# Fitting a minibinder to a bacterial aldolase

How can a small protein hold on to a surface that is both oily and charged? The site on this target, a putative bacterial 4-hydroxy-4-methyl-2-oxoglutarate aldolase, is mostly helical and sets aromatic and aliphatic side chains among acidic and basic ones. A binder has to cover the nonpolar patches while leaving nearby charges with partners or with water.

The target sequence: MLRIEPRVQGVTAELITLYSQLQPSTLGHLTDFGFLRGIQPLFRPIRMLGNAVTVRIPHLDSTAIRHALQQVMPGDVIVVDMSGDDFRACWGEFRTYVAMKKEVAGVVISGCATDVKVIRELNFPVFATGTSALTTRSLDMEGEVNTPISVCGVTVQPGDLIIGDDDGVFAVHPNHAQILGEQALAKQQQEELNRQKYGYDLIKPYPLPKI

The starting 71-residue minibinder: MEEYIAKLTPEQREIYDEQLAKGESPFEAAIDAFLKDDEDAAEDFFYSFKARHAAGEITDEENEERMGIRR

Co-folded model of the target and the binder:
Amino acid sequence: MLRIEPRVQGVTAELITLYSQLQPSTLGHLTDFGFLRGIQPLFRPIRMLGNAVTVRIPHLDSTAIRHALQQVMPGDVIVVDMSGDDFRACWGEFRTYVAMKKEVAGVVISGCATDVKVIRELNFPVFATGTSALTTRSLDMEGEVNTPISVCGVTVQPGDLIIGDDDGVFAVHPNHAQILGEQALAKQQQEELNRQKYGYDLIKPYPLPKI
Amino acid sequence: MEEYIAKLTPEQREIYDEQLAKGESPFEAAIDAFLKDDEDAAEDFFYSFKARHAAGEITDEENEERMGIRR
């Protein structure tokens, strides 16, 4: 049985403007909550920021992702709960093509992706727990779109703010995102002032031997 | 391409015609039409187009233009 709930716009233009200035690592200094443990960028460098469209699939049947792709808006991030599957890929080149045409900002998967070389060449942001040659199927049995999901111990709701870069992914509820983002921006601004005061910007890359 | 488009259901054909009217290429419109309820058909069509491109039946320019993907 498929449960398709309406899309939720929780992330405002003001939140996008604020969080576009922020690094996930700065959020990590301010809170332990919302970090999606074990989820890594499929490639680097990478950057993603947007409004969550949540998907919950049974491990084998990824039909609900098609339903999510039908209702996404530009700037959305699709967040997929694979229900504990850690060896099947629910996302590859074709879904990347569809997502890019719909101006999706990126995808977060509590499981694997495939077609890594092509996705990297397309520069489409994908965050996952790994990669796999073994795929899911479209079986039309069950799944959910825009319901509350659990990703690596973190509750993610439709409309949550999703931000990711080379260091990982945070999910932040919009009701708290303004205050947290302002604190993170202030911290980054203070760190920049400290770098200027102490000449930190003069530090050069560590010289490594060439082999 | 004509082979795949001939297989659209009446509901898929309606989407196809709407997307063409909005300025999408026949390729983009067919993907949207199949994706309504048959992702496997959409994917088969997507890869059949790539296979023809790899075989030299579709130029690089045609592939980029018809797919509508920005570089």

Every structure and binding outcome here is a computed prediction, with no laboratory measurement behind it. Each mutant is compared with the parent sequence, the best design up to that point, which stays in place unless a mutant improves on it. All substitutions are in the binder.

## p.Glu39Tyr

What happens when an acid in helix 4 becomes aromatic?

Result: a predicted loss. Tyr39 lies against target Arg66 and Phe94 as the glutamate does, but cannot keep its salt bridge to target Arg95. New salt bridges form, from binder Asp40 to target Arg66 and from binder Arg66 to target Glu93, and binder Tyr47 reaches Phe94. Meanwhile binder Glu28, Ile31 and Leu35 lose some packing. The exchange apparently does not make up for the original charge pair.

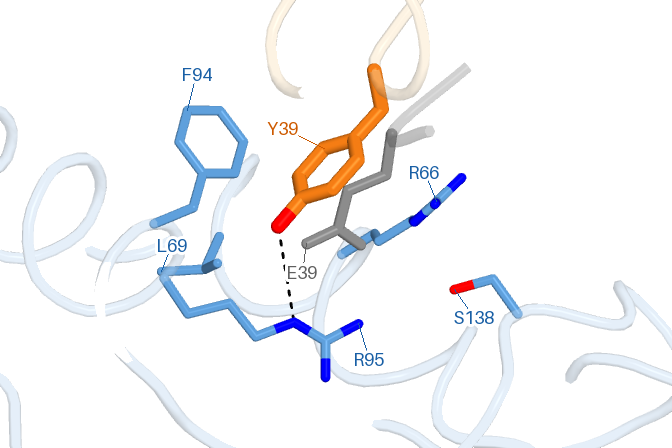
p.Glu39Tyr near target Arg66, Phe94 and Arg95, with the old side chain gray, the new one orange and target residues blue. In every panel, a dashed line is a polar contact in that particular model; only those that persist from model to model count as bonds in the text.

## p.Leu35Arg + p.Tyr47Phe

How does the binder respond to a positive charge in helix 3 and one hydroxyl fewer in helix 4?

Result: the predicted loss is large, and the mutant cannot be placed reliably on the target. In the parent sequence, Leu35 nestles against target Arg66, Phe94 and Val98, and Tyr47 hydrogen-bonds to target Glu93. Arginine would bring charge to a partly oily, partly basic patch, and phenylalanine cannot make that hydrogen bond. Either could contribute.

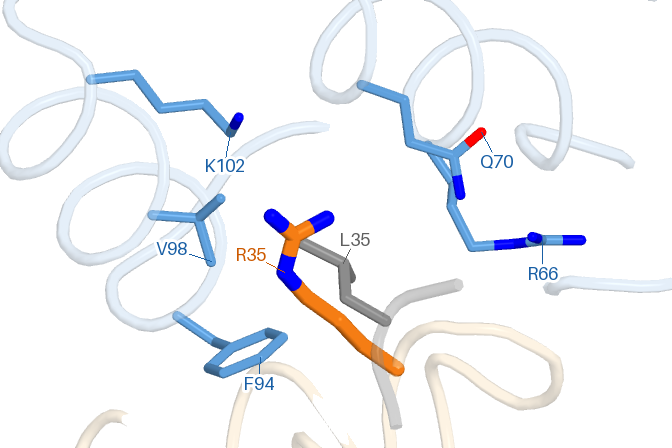
p.Leu35Arg with target Arg66, Gln70, Phe94, Val98 and Lys102.

## p.Leu35Glu

What about a negative charge at position 35?

Result: predicted binding shows a loss. Glu35 still touches target Arg66 and keeps the backbone hydrogen bond to target Gln70, but gives up leucine's contact with Phe94 and Val98. Binder Met67 and Ile69 also come away from target Tyr97. Even beside an arginine, an acid seems a poor replacement for nonpolar packing.

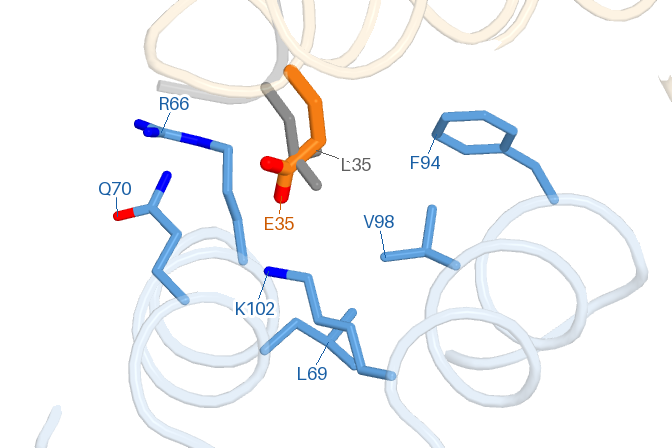
p.Leu35Glu among target residues including Arg66, Gln70, Phe94 and Val98.

## p.Asn63Phe + p.Ile69Leu

What follows from an aromatic ring in helix 5 and a differently branched side chain in the loop after it?

Result: a predicted gain, and this mutant becomes the parent sequence. Binder Ile69 touches only target Tyr97, whereas Leu69 also reaches Met100 and Lys101. Leucine branches farther from the backbone, which may suit this ledge. Position 63 makes no lasting contact with the target as either residue. The wider packing is a plausible cause, but the credit belongs to the pair.

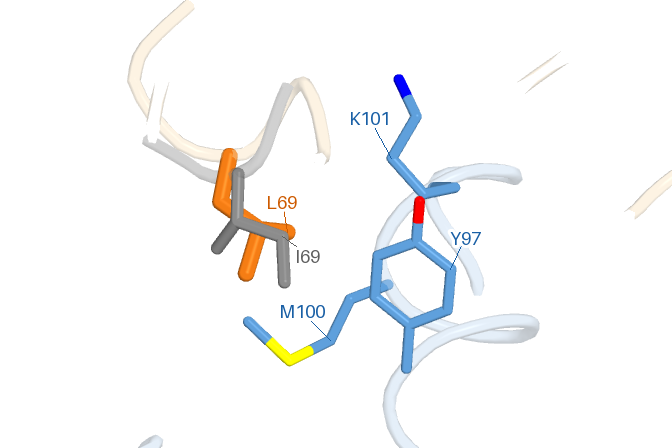
p.Ile69Leu beside target Tyr97, Met100 and Lys101.

## p.Leu35Phe + p.Lys36Ser

What if neighbors in helix 3 change in opposite directions, one growing and one shrinking?

Result: the prediction is essentially unchanged. Phe35 retains leucine's packing partners and adds target Leu69 and Gln70. Ser36 keeps the hydrogen bonds to target Arg66 and Gln70, which come from the backbone. There appears to be room for a larger nonpolar group at 35, though the added contact brings this pair no advantage.

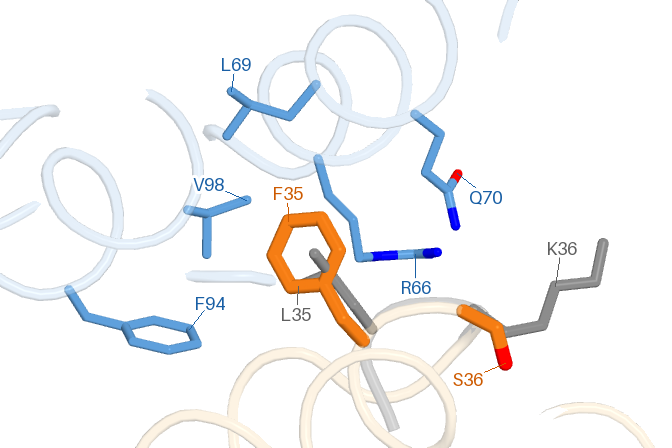
p.Leu35Phe + p.Lys36Ser with target Arg66, Leu69, Gln70, Phe94 and Val98.

## p.Lys36Ala + p.Arg70Gly

What is the effect of removing positive charges from helix 3 and the C-terminal loop?

Result: neither a gain nor a loss is predicted. Ala36 makes the same backbone hydrogen bonds as lysine, to target Arg66 and Gln70. Binder position 70 has no consistent partner on the target as arginine or glycine, so neither long side chain seems to be doing much at the interface.

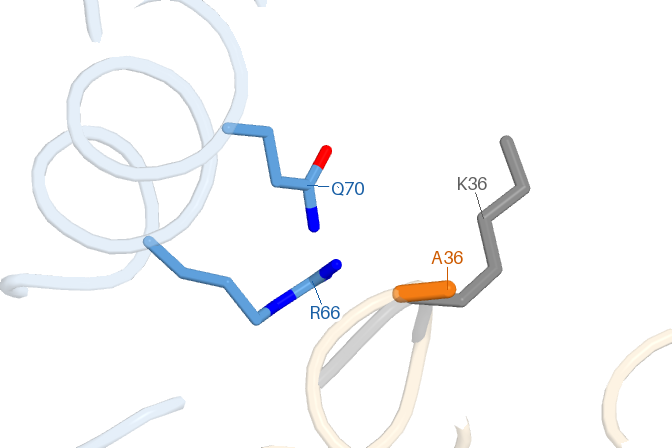
p.Lys36Ala next to target Arg66 and Gln70.

## p.Met67Lys

How does lysine compare with methionine, another long, flexible residue, in helix 5?

Result: the mutant takes a predicted loss. Both residues rest against target Tyr97 and hydrogen-bond to it through the backbone, so the contacts do not explain the difference. One possibility is that a charged amine pays a price for being partly shielded from water, which neutral methionine avoids.

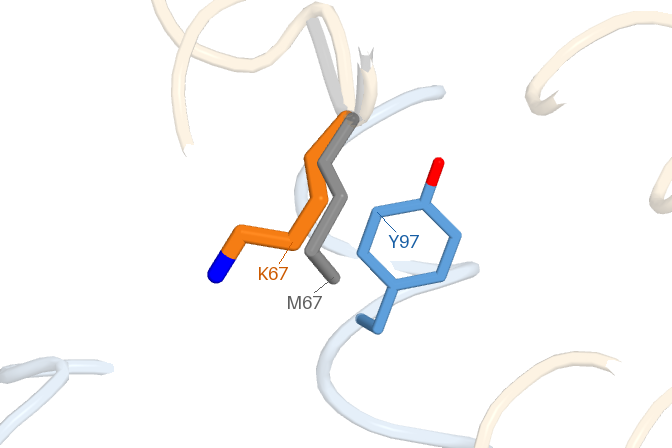
p.Met67Lys beside target Tyr97.

## p.Tyr47Leu + p.Lys50Leu

What happens when polar side chains a turn apart in helix 4 both become leucine?

Result: a loss in predicted binding. In the parent sequence, both lean on target Glu93, Tyr47 offering a hydrogen bond and Lys50 a salt bridge. Leu47 no longer holds any contact, and Leu50 only grazes Glu93. Leaving the carboxylate without these partners is the likely cost, although their separate shares are unknown.

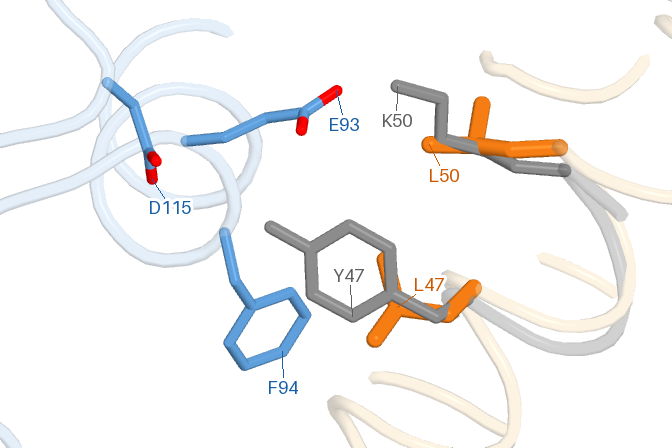
p.Tyr47Leu + p.Lys50Leu with target Glu93, Phe94 and Asp115.

## p.Arg66Gln

What does a neutral amide do in place of the binder's own Arg66, in helix 5?

Result: this is a predicted gain, and the mutant becomes the parent sequence, keeping Phe63 and Leu69. Neither arginine nor glutamine here stays in touch with the target, so contacts offer no explanation. Less positive charge might help against a site rich in basic residues, or the helix might sit differently, but both ideas are conjecture.

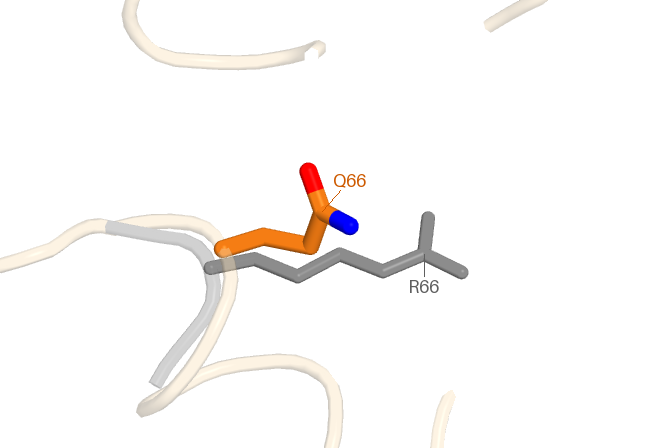
p.Arg66Gln in the binder, with no target residue close enough to be drawn.

## p.Lys36Ala

How does alanine at position 36 fare by itself in the new parent sequence?

Result: no appreciable change is predicted. The backbone hydrogen bonds to target Arg66 and Gln70 persist. With this substitution isolated, the inference is firmer that the position contributes through its main chain, which lysine, serine and alanine all supply.

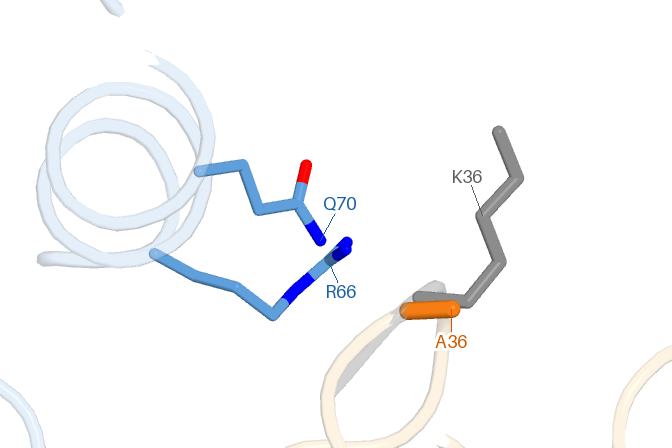
p.Lys36Ala with target Arg66 and Gln70.

## p.Phe49Leu + p.Leu69Ala

What comes of trimming nonpolar side chains in helix 4 and the C-terminal loop?

Result: the prediction registers a loss. Binder Leu69 covers target Tyr97 and Met100 in the current parent sequence, and alanine is too short to maintain either contact. Position 49 does not engage the target before or after. The lost packing is the visible explanation, but Leu49 could also disturb the binder's own fold.

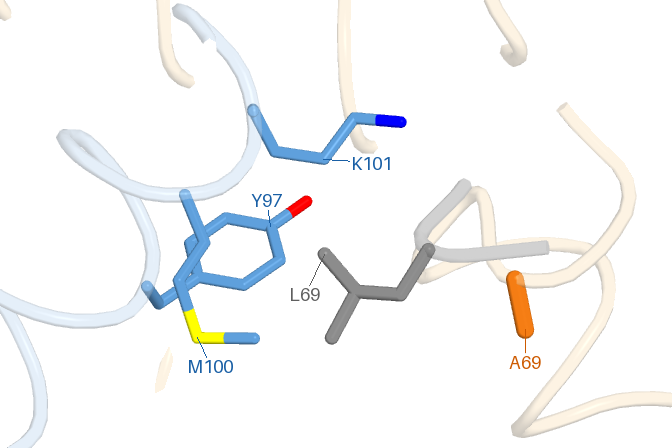
p.Leu69Ala near target Tyr97, Met100 and Lys101.

## p.Leu35Lys

What does lysine do at position 35, with nothing else changed?

Result: a large predicted loss. Lys35 retains contact with target Val98, but loses the packing against Arg66 and Phe94 and the backbone hydrogen bonds to Arg66 and Gln70. Its positive charge also sits close to target Lys102. Repulsion on top of lost packing could explain why lysine fares so poorly, and may apply to the earlier arginine too.

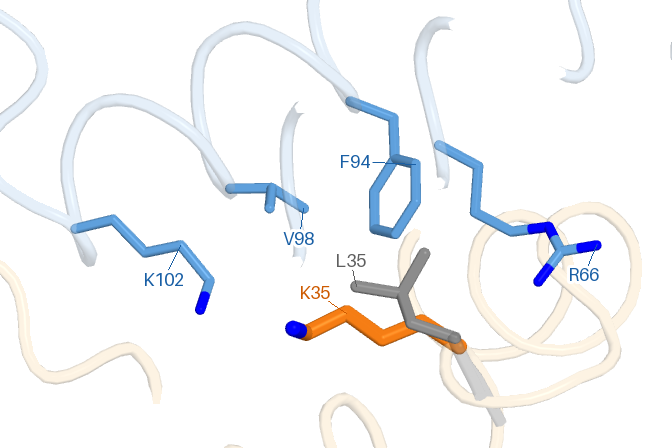
p.Leu35Lys with target Arg66, Phe94, Val98 and Lys102.

## p.Phe49Tyr

What difference does a hydroxyl make to this helix 4 ring?

Result: predicted binding stays about level. Neither ring at 49 settles against the target. The neighboring binder Lys50 loses its packing against target Glu93 but keeps the salt bridge, suggesting that the charge pairing matters more than the snugness of that fit.

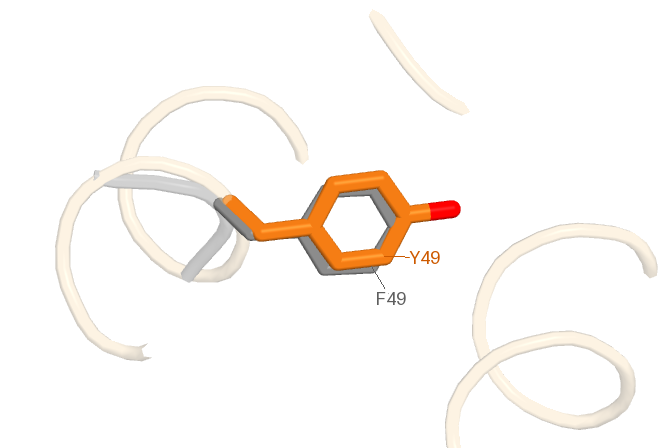
p.Phe49Tyr in the binder, with no target residue near enough to be shown.

## p.Phe27Glu + p.Glu39Tyr

What if helix 3 trades a ring for an acid while helix 4 does the reverse?

Result: the pair brings a large predicted loss. Binder Phe27 lies against target Tyr97, and Glu27 abandons that contact. Tyr39 again forfeits the salt bridge to target Arg95. Binder Tyr47 picks up Phe94, but binder Leu35 loses its packing and backbone hydrogen bond with target Arg66. Tyr39 alone gives a milder loss in an earlier parent sequence, so removing the ring at 27 probably adds to the cost.

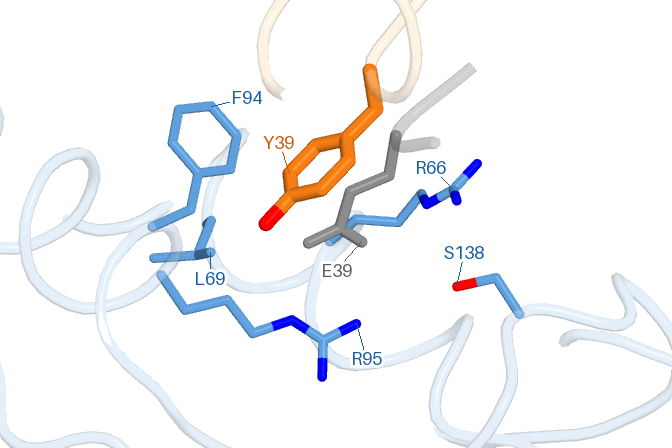
p.Glu39Tyr among target residues including Arg66, Phe94 and Arg95.

## p.Glu39Gln + p.Phe46Trp

How does helix 4 respond to an amide in place of an acid, together with a larger ring?

Result: here the predicted loss is large. Gln39 keeps its packing against target Arg66 and Phe94, but lacks the charge for a salt bridge to Arg95. Trp46 touches target Glu93, Phe94 and Tyr97, just as phenylalanine does. Nearby, binder Tyr47 loses its hydrogen bond to Glu93, Lys50 its packing there, and binder Leu69 its contact with target Met100. The bulkier ring may displace its neighbors, but its effect cannot be separated from that of the missing charge.

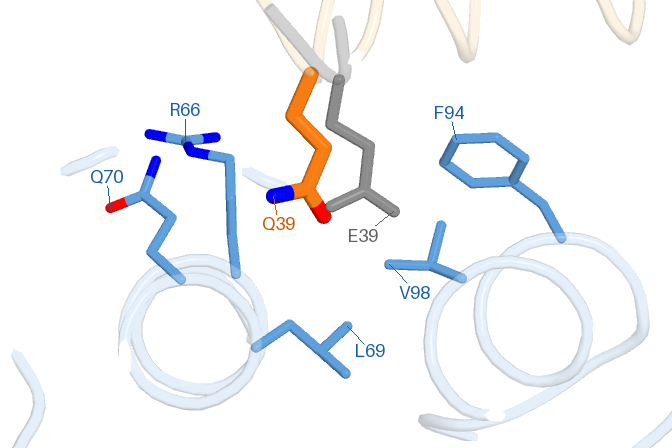
p.Glu39Gln with target residues including Arg66 and Phe94, the old binder laid onto the new pose.

## p.Ala42Glu + p.Glu43Asp

What happens when a small residue in helix 4 becomes an acid and the acid beside it shortens?

Result: a large loss is predicted, with no trustworthy model of the bound mutant. In the parent sequence, Ala42 and Glu43 both meet target Phe94. Glutamate at 42 would likely crowd the ring with a charged group, while aspartate at 43 offers less hydrocarbon to lay against it. Neither substitution is tested alone.

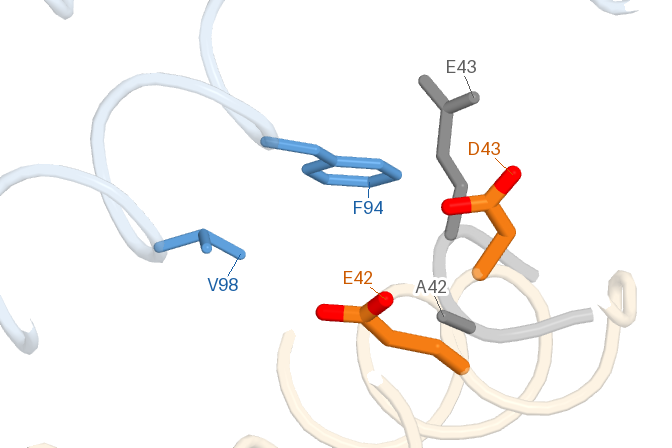
p.Ala42Glu + p.Glu43Asp beside target Phe94 and Val98.

## The final design and what the target wants

The best design overall carries p.Asn63Phe + p.Arg66Gln + p.Ile69Leu. It shows a large predicted gain over the start, and its interface is modelled with confidence.

The final sequence: MEEYIAKLTPEQREIYDEQLAKGESPFEAAIDAFLKDDEDAAEDFFYSFKARHAAGEITDEEFEEQMGLRR

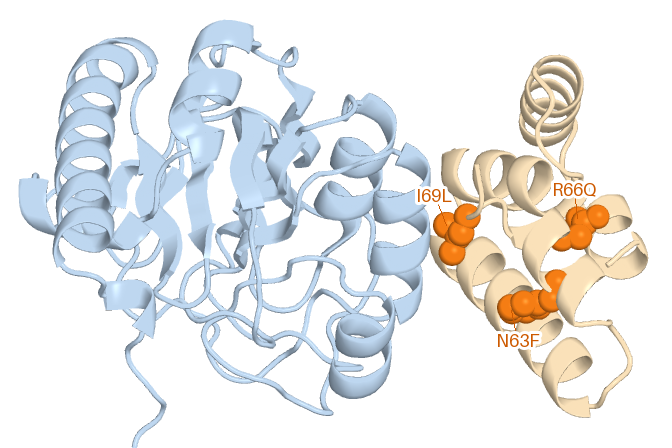
The whole final complex, with the target pale blue, the binder pale orange and the side chains that differ from the start as orange spheres.

The predictions favor close cover for target Phe94 and Tyr97. Binder Ile31, Leu35, Ala42, Glu43 and Phe46 surround the first, while Phe27, Ile31, Phe46, Met67 and Leu69 meet the second. Position 35 does best with a nonpolar residue, leucine or apparently phenylalanine, and 67 prefers methionine to lysine. Mutants with paired substitutions point, less firmly, to phenylalanine at 27 and 46, a small residue at 42 and leucine at 69.

Around this core, the predictions favor matched polar partners: binder Glu39 for target Arg95, and binder Tyr47 and Lys50 for target Glu93. Position 36 needs its backbone in place and accepts varied side chains. Away from the interface, binder position 66 does better as glutamine than arginine, for reasons that remain unclear.

The changes to avoid are a charge at 35, especially a positive one near target Lys102, new charges against the target's aromatic rings, and substitutions that leave target Arg95 or Glu93 without a partner.